Scientist: The target is small ubiquitin-related modifier, or SUMO, which cells attach to other proteins to regulate them. The site spans several strands, neighbouring acidic loops and part of a helix. The binder is an antibody Fv.

Target sequence: MAEEKPKEGVKTENDHINLKVAGQDGSVVQFKINRHTPLSKLMKAYCERQGLSMRQIRFRFDGQPINETDTPAQLATEDDDTIVVFQQQT

Starting Fv: VH: QVQLVQSGAEVKKPGASVKVSCKGSGYTFTYYYMHWVRQAPGQRLEWIGEILTIVATPKYNQKFKGRVTLTVDISASTAYMELSSLRSEDTAVYYCARNNSPLDRISGLAIWGQGTLVTVSS VL: DVVMTQSPLSLPVTPGEPASISCRSSQSLLDARGRQSLNWYLQKPGQSPQLLIYGASNRASGVPDRFSGSGSGTDFTLKISRVEAEDVGVYYCMQHISSSATFGQGTKVEIK

Computed backbone of the complex, before any changes:
């Protein structure tokens, strides 16, 4: 007979992850973002907080460029992963 | 010259803990992950975990979760691996290794320390 | 965990002849960016491992061009076009498709 017990393995999906954005100077900013939200939102928020334009810097994950339409889910990022910022030209 | 220099061999009793150090030099410490790999006598290499040094965020092989702690001291360009509740099967050479490409944890392990023998005997 | 299976586990060779080592994974090693998260290492007797190949087919710095890697998905091969005496040791494949990494069992290459 089926029981009304808590089910193992059934969980409420948390679609948000925490990502860190680290500058070459060692600075770190943390963002919480939905796994399906384009990372361009994170990149724009970072630029706004830092007083930078998107054209001044580049964002990389696992050493590779992040495209504007990439999502955390598409890049298979995990909670507390770090995106690194490189200045294009200063 | 890029190099990783590890602390010396250790002999421990079952139930004790060990902390192995790994000092990096010749490169920017915060641009790379530090990985830890062990090899028991006659056995395959076994990945223990990694730590992204700039933010000190570790990730662990599930096998060691709860017994291993990875830390860094950025000012000393040094990474540490602590393994607790030691058993005889933890007898192995423990290696630190740096990833190949800056901030690319899956680019392979290009620079290896000399290894640290940890012997656990009753 | 991703299981890595190497064959053969023991490979006696004659110097000057080619050698081939197979590595199979229990799941695809193609990451979200189109990279093959498969690396090859050589551990010579009494030494730390050394990186030979990363990304399935890219030779690491200083690795002779007699070493080549190929494959994709779940099947990978390391080839040595002409084995030399200095190539003896244990060869490992390693996957790092996610936050965890796994080595194969190793293939011991030795001179006949």

Colleague: The structures and binding effects are all computed, and would need experiments to confirm them. I'll mark binder residues VH or VL, numbered sequentially along each chain. Unmarked residues are the target's.

Scientist: Does R to F at VL position 33 push affinity up or down?

Colleague: Up, in the prediction. In CDR-L1, VL R33 lies against F61 and Q64 and hydrogen-bonds to the F61 backbone. Phenylalanine gives up that bond, keeps both neighbours and reaches L75. A ring probably suits the hydrophobic F61 and L75 better than a charge does. This mutant becomes the current lead.

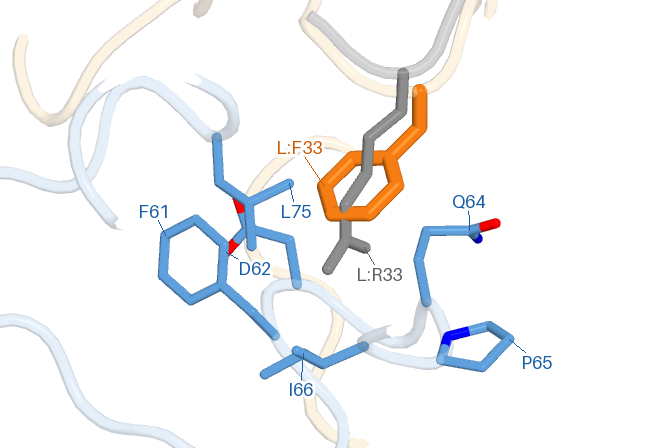
R to F at VL position 33 near F61, Q64 and L75, with the old side chain gray, the new one orange and target residues blue. In every panel, a dashed line is a polar contact in that particular model; the text counts only contacts that most of the models share.

Scientist: Is the mutant with V to I at VH position 55, S to R at VL 98 and S to K at VL 99 predicted to bind better?

Colleague: Yes, predicted better, so all three edits carry forward. In CDR-H2, VH V55 rests on V28, while the larger isoleucine also covers A22 and G26. Both new CDR-L3 side chains only graze E78, though their positive charges may suit that acidic loop. The hydrogen bonds from VL S99 to E78 and VH T57 to K20 disappear, as does VH I54's contact with G26. No single edit can take the credit.

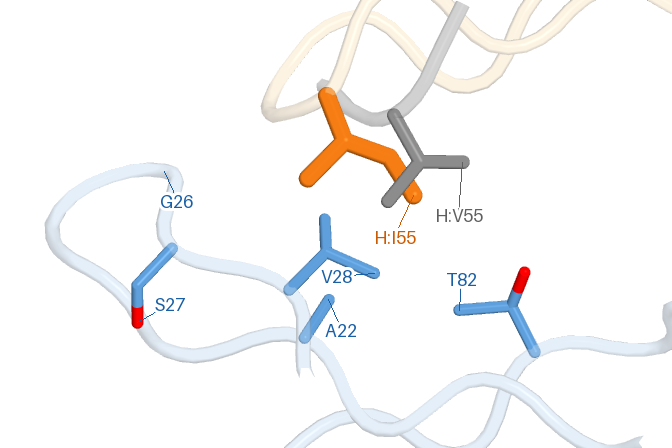
V to I at VH position 55, beside A22, G26 and V28.

Scientist: What's the likely effect of A to G at position 32, R to Q at 35 and K to H at 99, all in VL?

Colleague: A large loss in binding is expected. In the current lead, VL A32 touches L75, VL R35 meets Q64 and hydrogen-bonds to the D62 backbone, and VL K99 brushes E78. The mutant can't be placed reliably on the target, so I can't say which edit hurts.

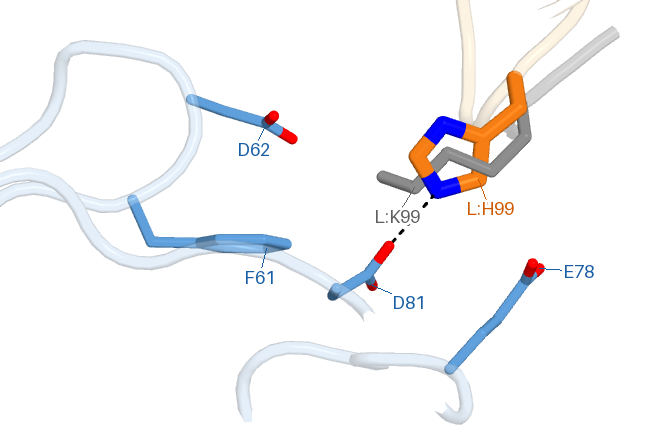
K to H at VL position 99, with F61, D62, E78 and D81.

Scientist: I'd welcome your opinion on whether F back to R at VL position 33 raises or lowers affinity.

Colleague: It lowers predicted affinity. Arginine still reaches Q64 and L75 and bonds to the P65 backbone, but the F61 contact goes, along with VL R35's bond to D62. The new hydrogen bond apparently doesn't make up for them.

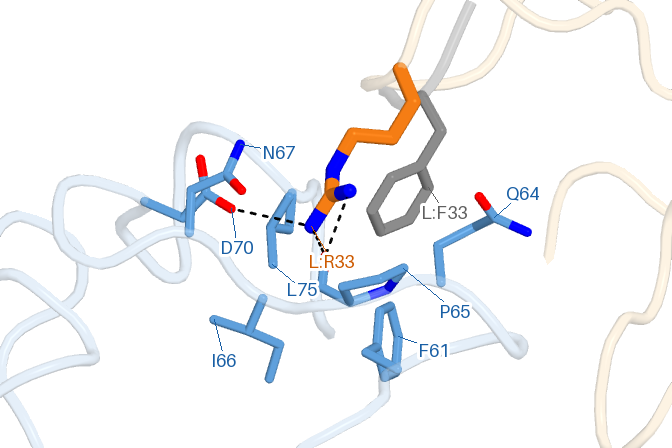
F to R at VL position 33, among F61, Q64, P65 and L75.

Scientist: Is R to S at VH position 105 predicted to give a better binder?

Colleague: No, predicted worse. VH R105, in CDR-H3, lies against D62 and forms a salt bridge with it. Serine is short and neutral and hardly reaches D62, which plausibly explains the loss.

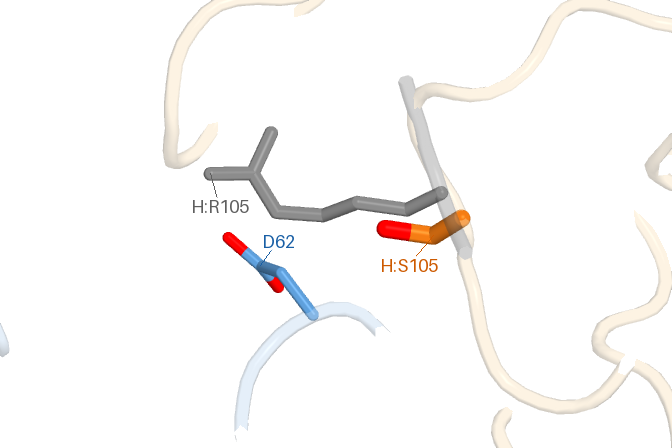
R to S at VH position 105, next to D62.

Scientist: What's the likely effect of L to F at VH position 103?

Colleague: Likely a gain in binding, as modelled. This CDR-H3 leucine sits on the strand residues V84 and F86, with a backbone-to-backbone hydrogen bond to G63. Phenylalanine keeps all that and adds Q24, so the larger ring seems to cover the patch more fully. This mutant is now the current lead.

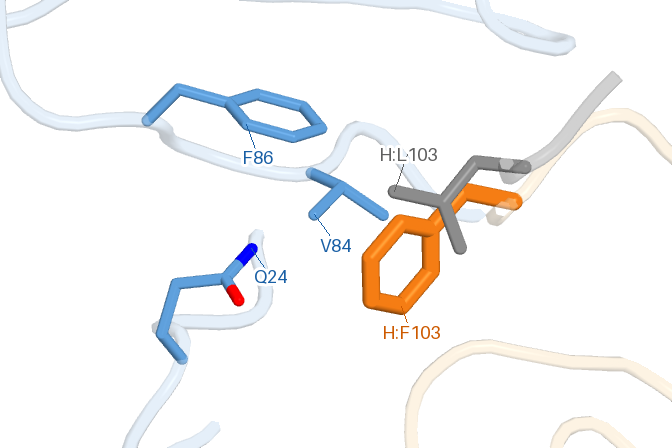
L to F at VH position 103, with Q24, V84 and F86.

Scientist: Which way does L to I at VH position 52 push affinity?

Colleague: Down, as modelled. Both side chains rest on T82 from CDR-H2, so the contacts don't explain it. Isoleucine branches nearer the backbone and may fit less comfortably.

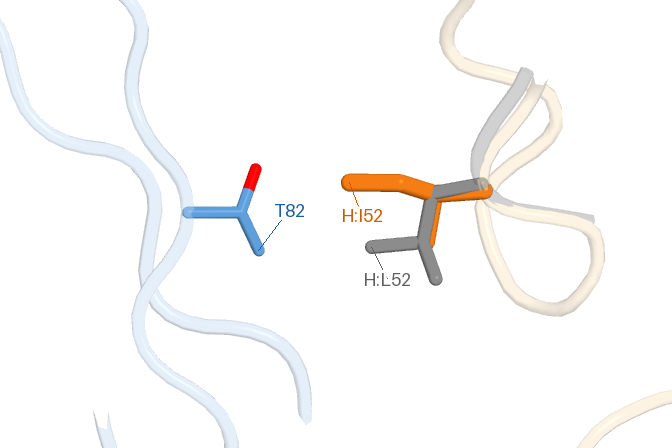
L to I at VH position 52, beside T82.

Scientist: Is the mutant with D to N at VH position 104 predicted to be better?

Colleague: No, predicted worse, although removing a negative charge beside D62 sounds helpful. Asparagine keeps that contact and adds a bond to the D62 backbone, and VH I54 gains G26. But VH F103 loses its backbone bond to G63, so the aspartate may help hold the loop's shape.

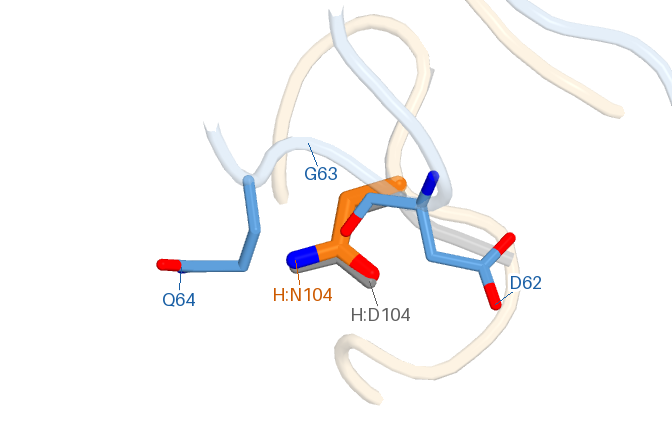
D to N at VH position 104, near D62, G63 and Q64.

Scientist: What would you expect from D to S at VH position 104, R to Y at VH 105 and R to Q at VL 35?

Colleague: A large predicted loss. The serine and the tyrosine's backbone both hydrogen-bond to D62, but VH R105's salt bridge is gone. VL Q35 lacks the arginine's bond to the D62 backbone and only skims Q64. Removing two positive charges around this acidic loop is a plausible cause, though the edits act together.

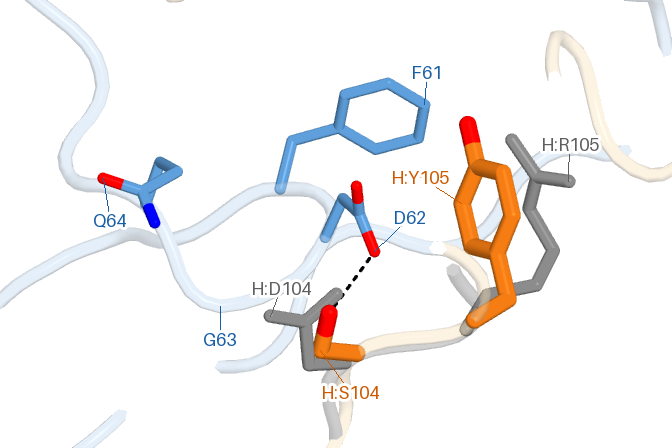
D to S at VH position 104 and R to Y at VH 105, alongside F61, D62, G63 and Q64.

Scientist: Does affinity rise or fall with I to L at VH position 54, F to L at VH 103 and F to E at VL 33?

Colleague: It's predicted to fall sharply. VH I54 touches Q24 in the current lead, and the two rings cover the V84 and F61 patches. The mutant has no dependable bound structure to compare. Leucine at VH 103 already ranks below phenylalanine, and glutamate probably suits F61 and L75 poorly, but I can't apportion the loss.

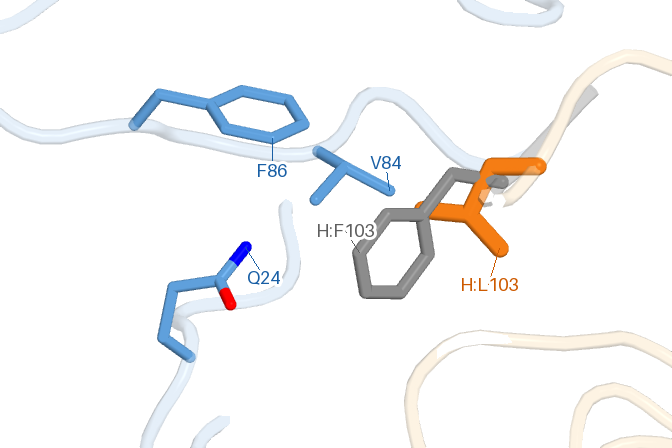
F to L at VH position 103, overlaid on the current lead's pose, with Q24, V84 and F86.

Scientist: Is L to N at VH position 52 predicted to improve binding?

Colleague: No, predicted far worse. Leucine sits against T82, whereas the polar asparagine scarcely meets it. VH I54 also loses Q24, VH I55 loses A22, and VH R105 no longer lies snugly against D62. The leucine may help seat the wider interface.

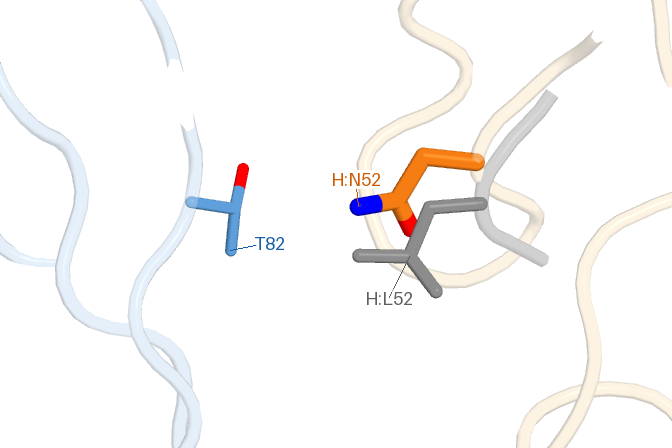
L to N at VH position 52, next to T82.

Scientist: What's the likely effect of F to Q at VL position 33?

Colleague: Likely a loss, going by the prediction. Glutamine retains Q64 and L75 but lets go of F61. With arginine also falling short, this suggests that the patch prefers an aromatic partner to a polar one.

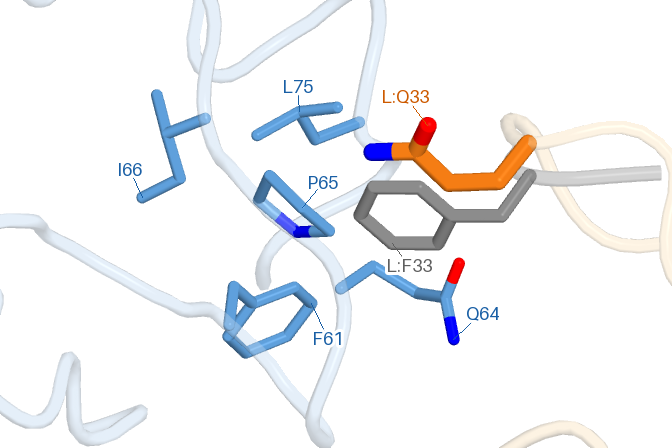
F to Q at VL position 33, near F61, Q64 and L75.

Scientist: Does R to Q at VH position 105 move affinity up or down?

Colleague: Down, by the prediction. A neutral hydrogen bond replaces the salt bridge to D62. VL R98 picks up F61 and salt bridges to D62 and D81, yet that doesn't compensate. Like serine, glutamine points to a need for arginine's charge or reach here.

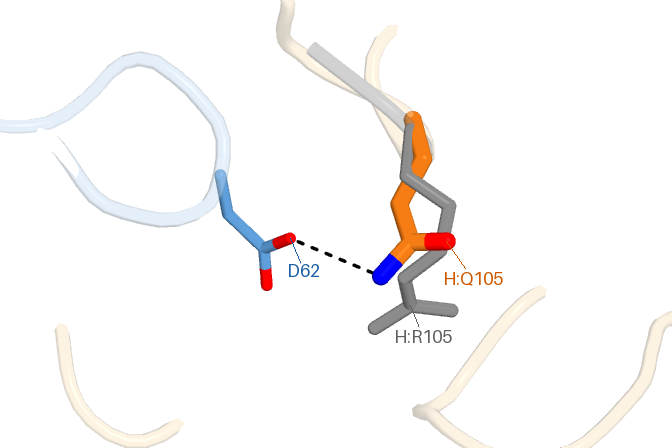
R to Q at VH position 105, beside D62.

Scientist: Is the mutant with T to P at VH position 53, L to F at VH 109 and K to S at VL 99 predicted to be better?

Colleague: No, predicted worse. In the current lead, VL K99 lies along E78 and bonds to the D79 backbone, while serine bonds to E78 instead. Neither VH position touches the target consistently, before or after. However, VH L52 loses T82 and VH I55 loses A22, perhaps because proline reshapes CDR-H2.

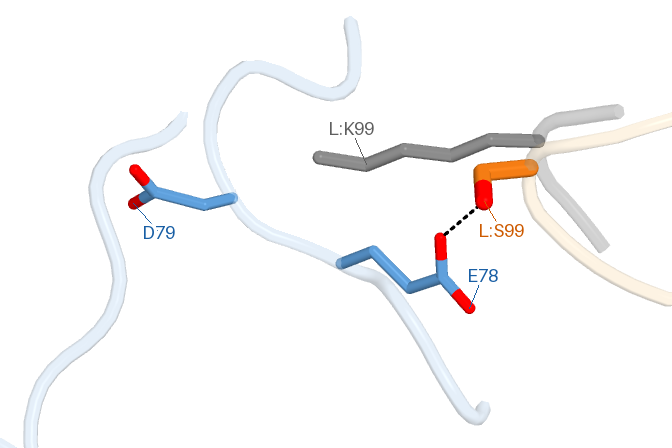
K to S at VL position 99, with E78 and D79.

Scientist: What's likely with Y to N at position 31, I to H at 54 and I to Q at 55, all in VH?

Colleague: A loss in binding is predicted. VH 31, in CDR-H1, only brushes Q24 either way. Histidine keeps the Q24 contact and adds bonds to the G23 and G26 backbones, and VH K59 gains D79 and D80. Glutamine keeps A22 and V28 but loses G26 and T82. The added polar contacts seem not to repay the lost hydrophobic cover.

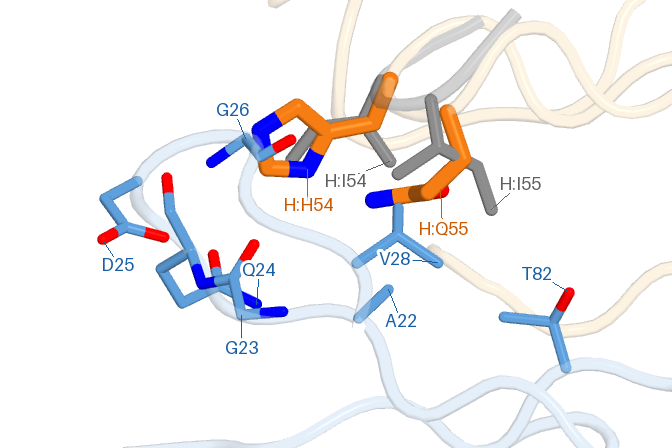
I to Q at VH position 55 and I to H at VH 54, among A22, G23, Q24, G26, V28 and T82.

Scientist: Which way does affinity go with Y to M at VH position 31, I to N at VH 54 and R to G at VL 98?

Colleague: Down, as computed. VH 31 loses its faint touch on Q24, VH 54 trades contact with Q24 for a bond to the G23 backbone, and glycine removes the salt bridge that VL R98 makes with E78 in the current lead. Any of these could contribute.

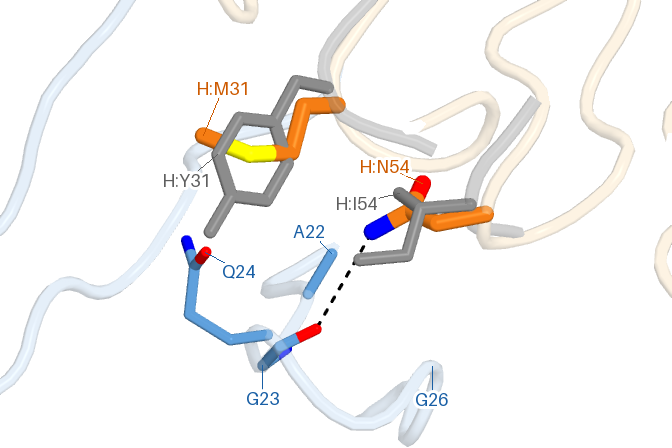
I to N at VH position 54 and Y to M at VH 31, near A22, G23, Q24 and G26.

Scientist: Which design ranks best overall?

Colleague: The one that brings VH I55 and F103 and VL F33, R98 and K99 into the starting Fv. It's predicted to bind far better than the start, with a confidently modelled interface.

Its sequence: VH: QVQLVQSGAEVKKPGASVKVSCKGSGYTFTYYYMHWVRQAPGQRLEWIGEILTIIATPKYNQKFKGRVTLTVDISASTAYMELSSLRSEDTAVYYCARNNSPFDRISGLAIWGQGTLVTVSS VL: DVVMTQSPLSLPVTPGEPASISCRSSQSLLDAFGRQSLNWYLQKPGQSPQLLIYGASNRASGVPDRFSGSGSGTDFTLKISRVEAEDVGVYYCMQHIRKSATFGQGTKVEIK

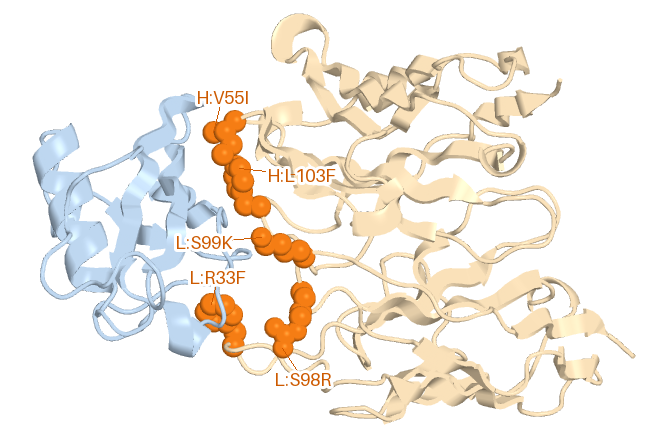
The whole final complex, with the target pale blue, the binder pale orange and side chains that differ from the start as orange spheres.

Scientist: So what does this target want from a binder?

Colleague: The predictions favor phenylalanine at VL 33, against F61 and L75, and at VH 103, against Q24, V84 and F86. Along the strands they favor leucine at VH 52 and, less certainly, isoleucines at VH 54 and 55. Beside D62 they favor arginine at VH 105, with aspartate kept at VH 104. Positive side chains at VL 35, 98 and 99 appear to suit the acidic loops, though that evidence comes from combined edits. The predictions argue against making the hydrophobic contacts polar, changing the branching at VH 52, or trading the D62 salt bridge for neutral hydrogen bonds.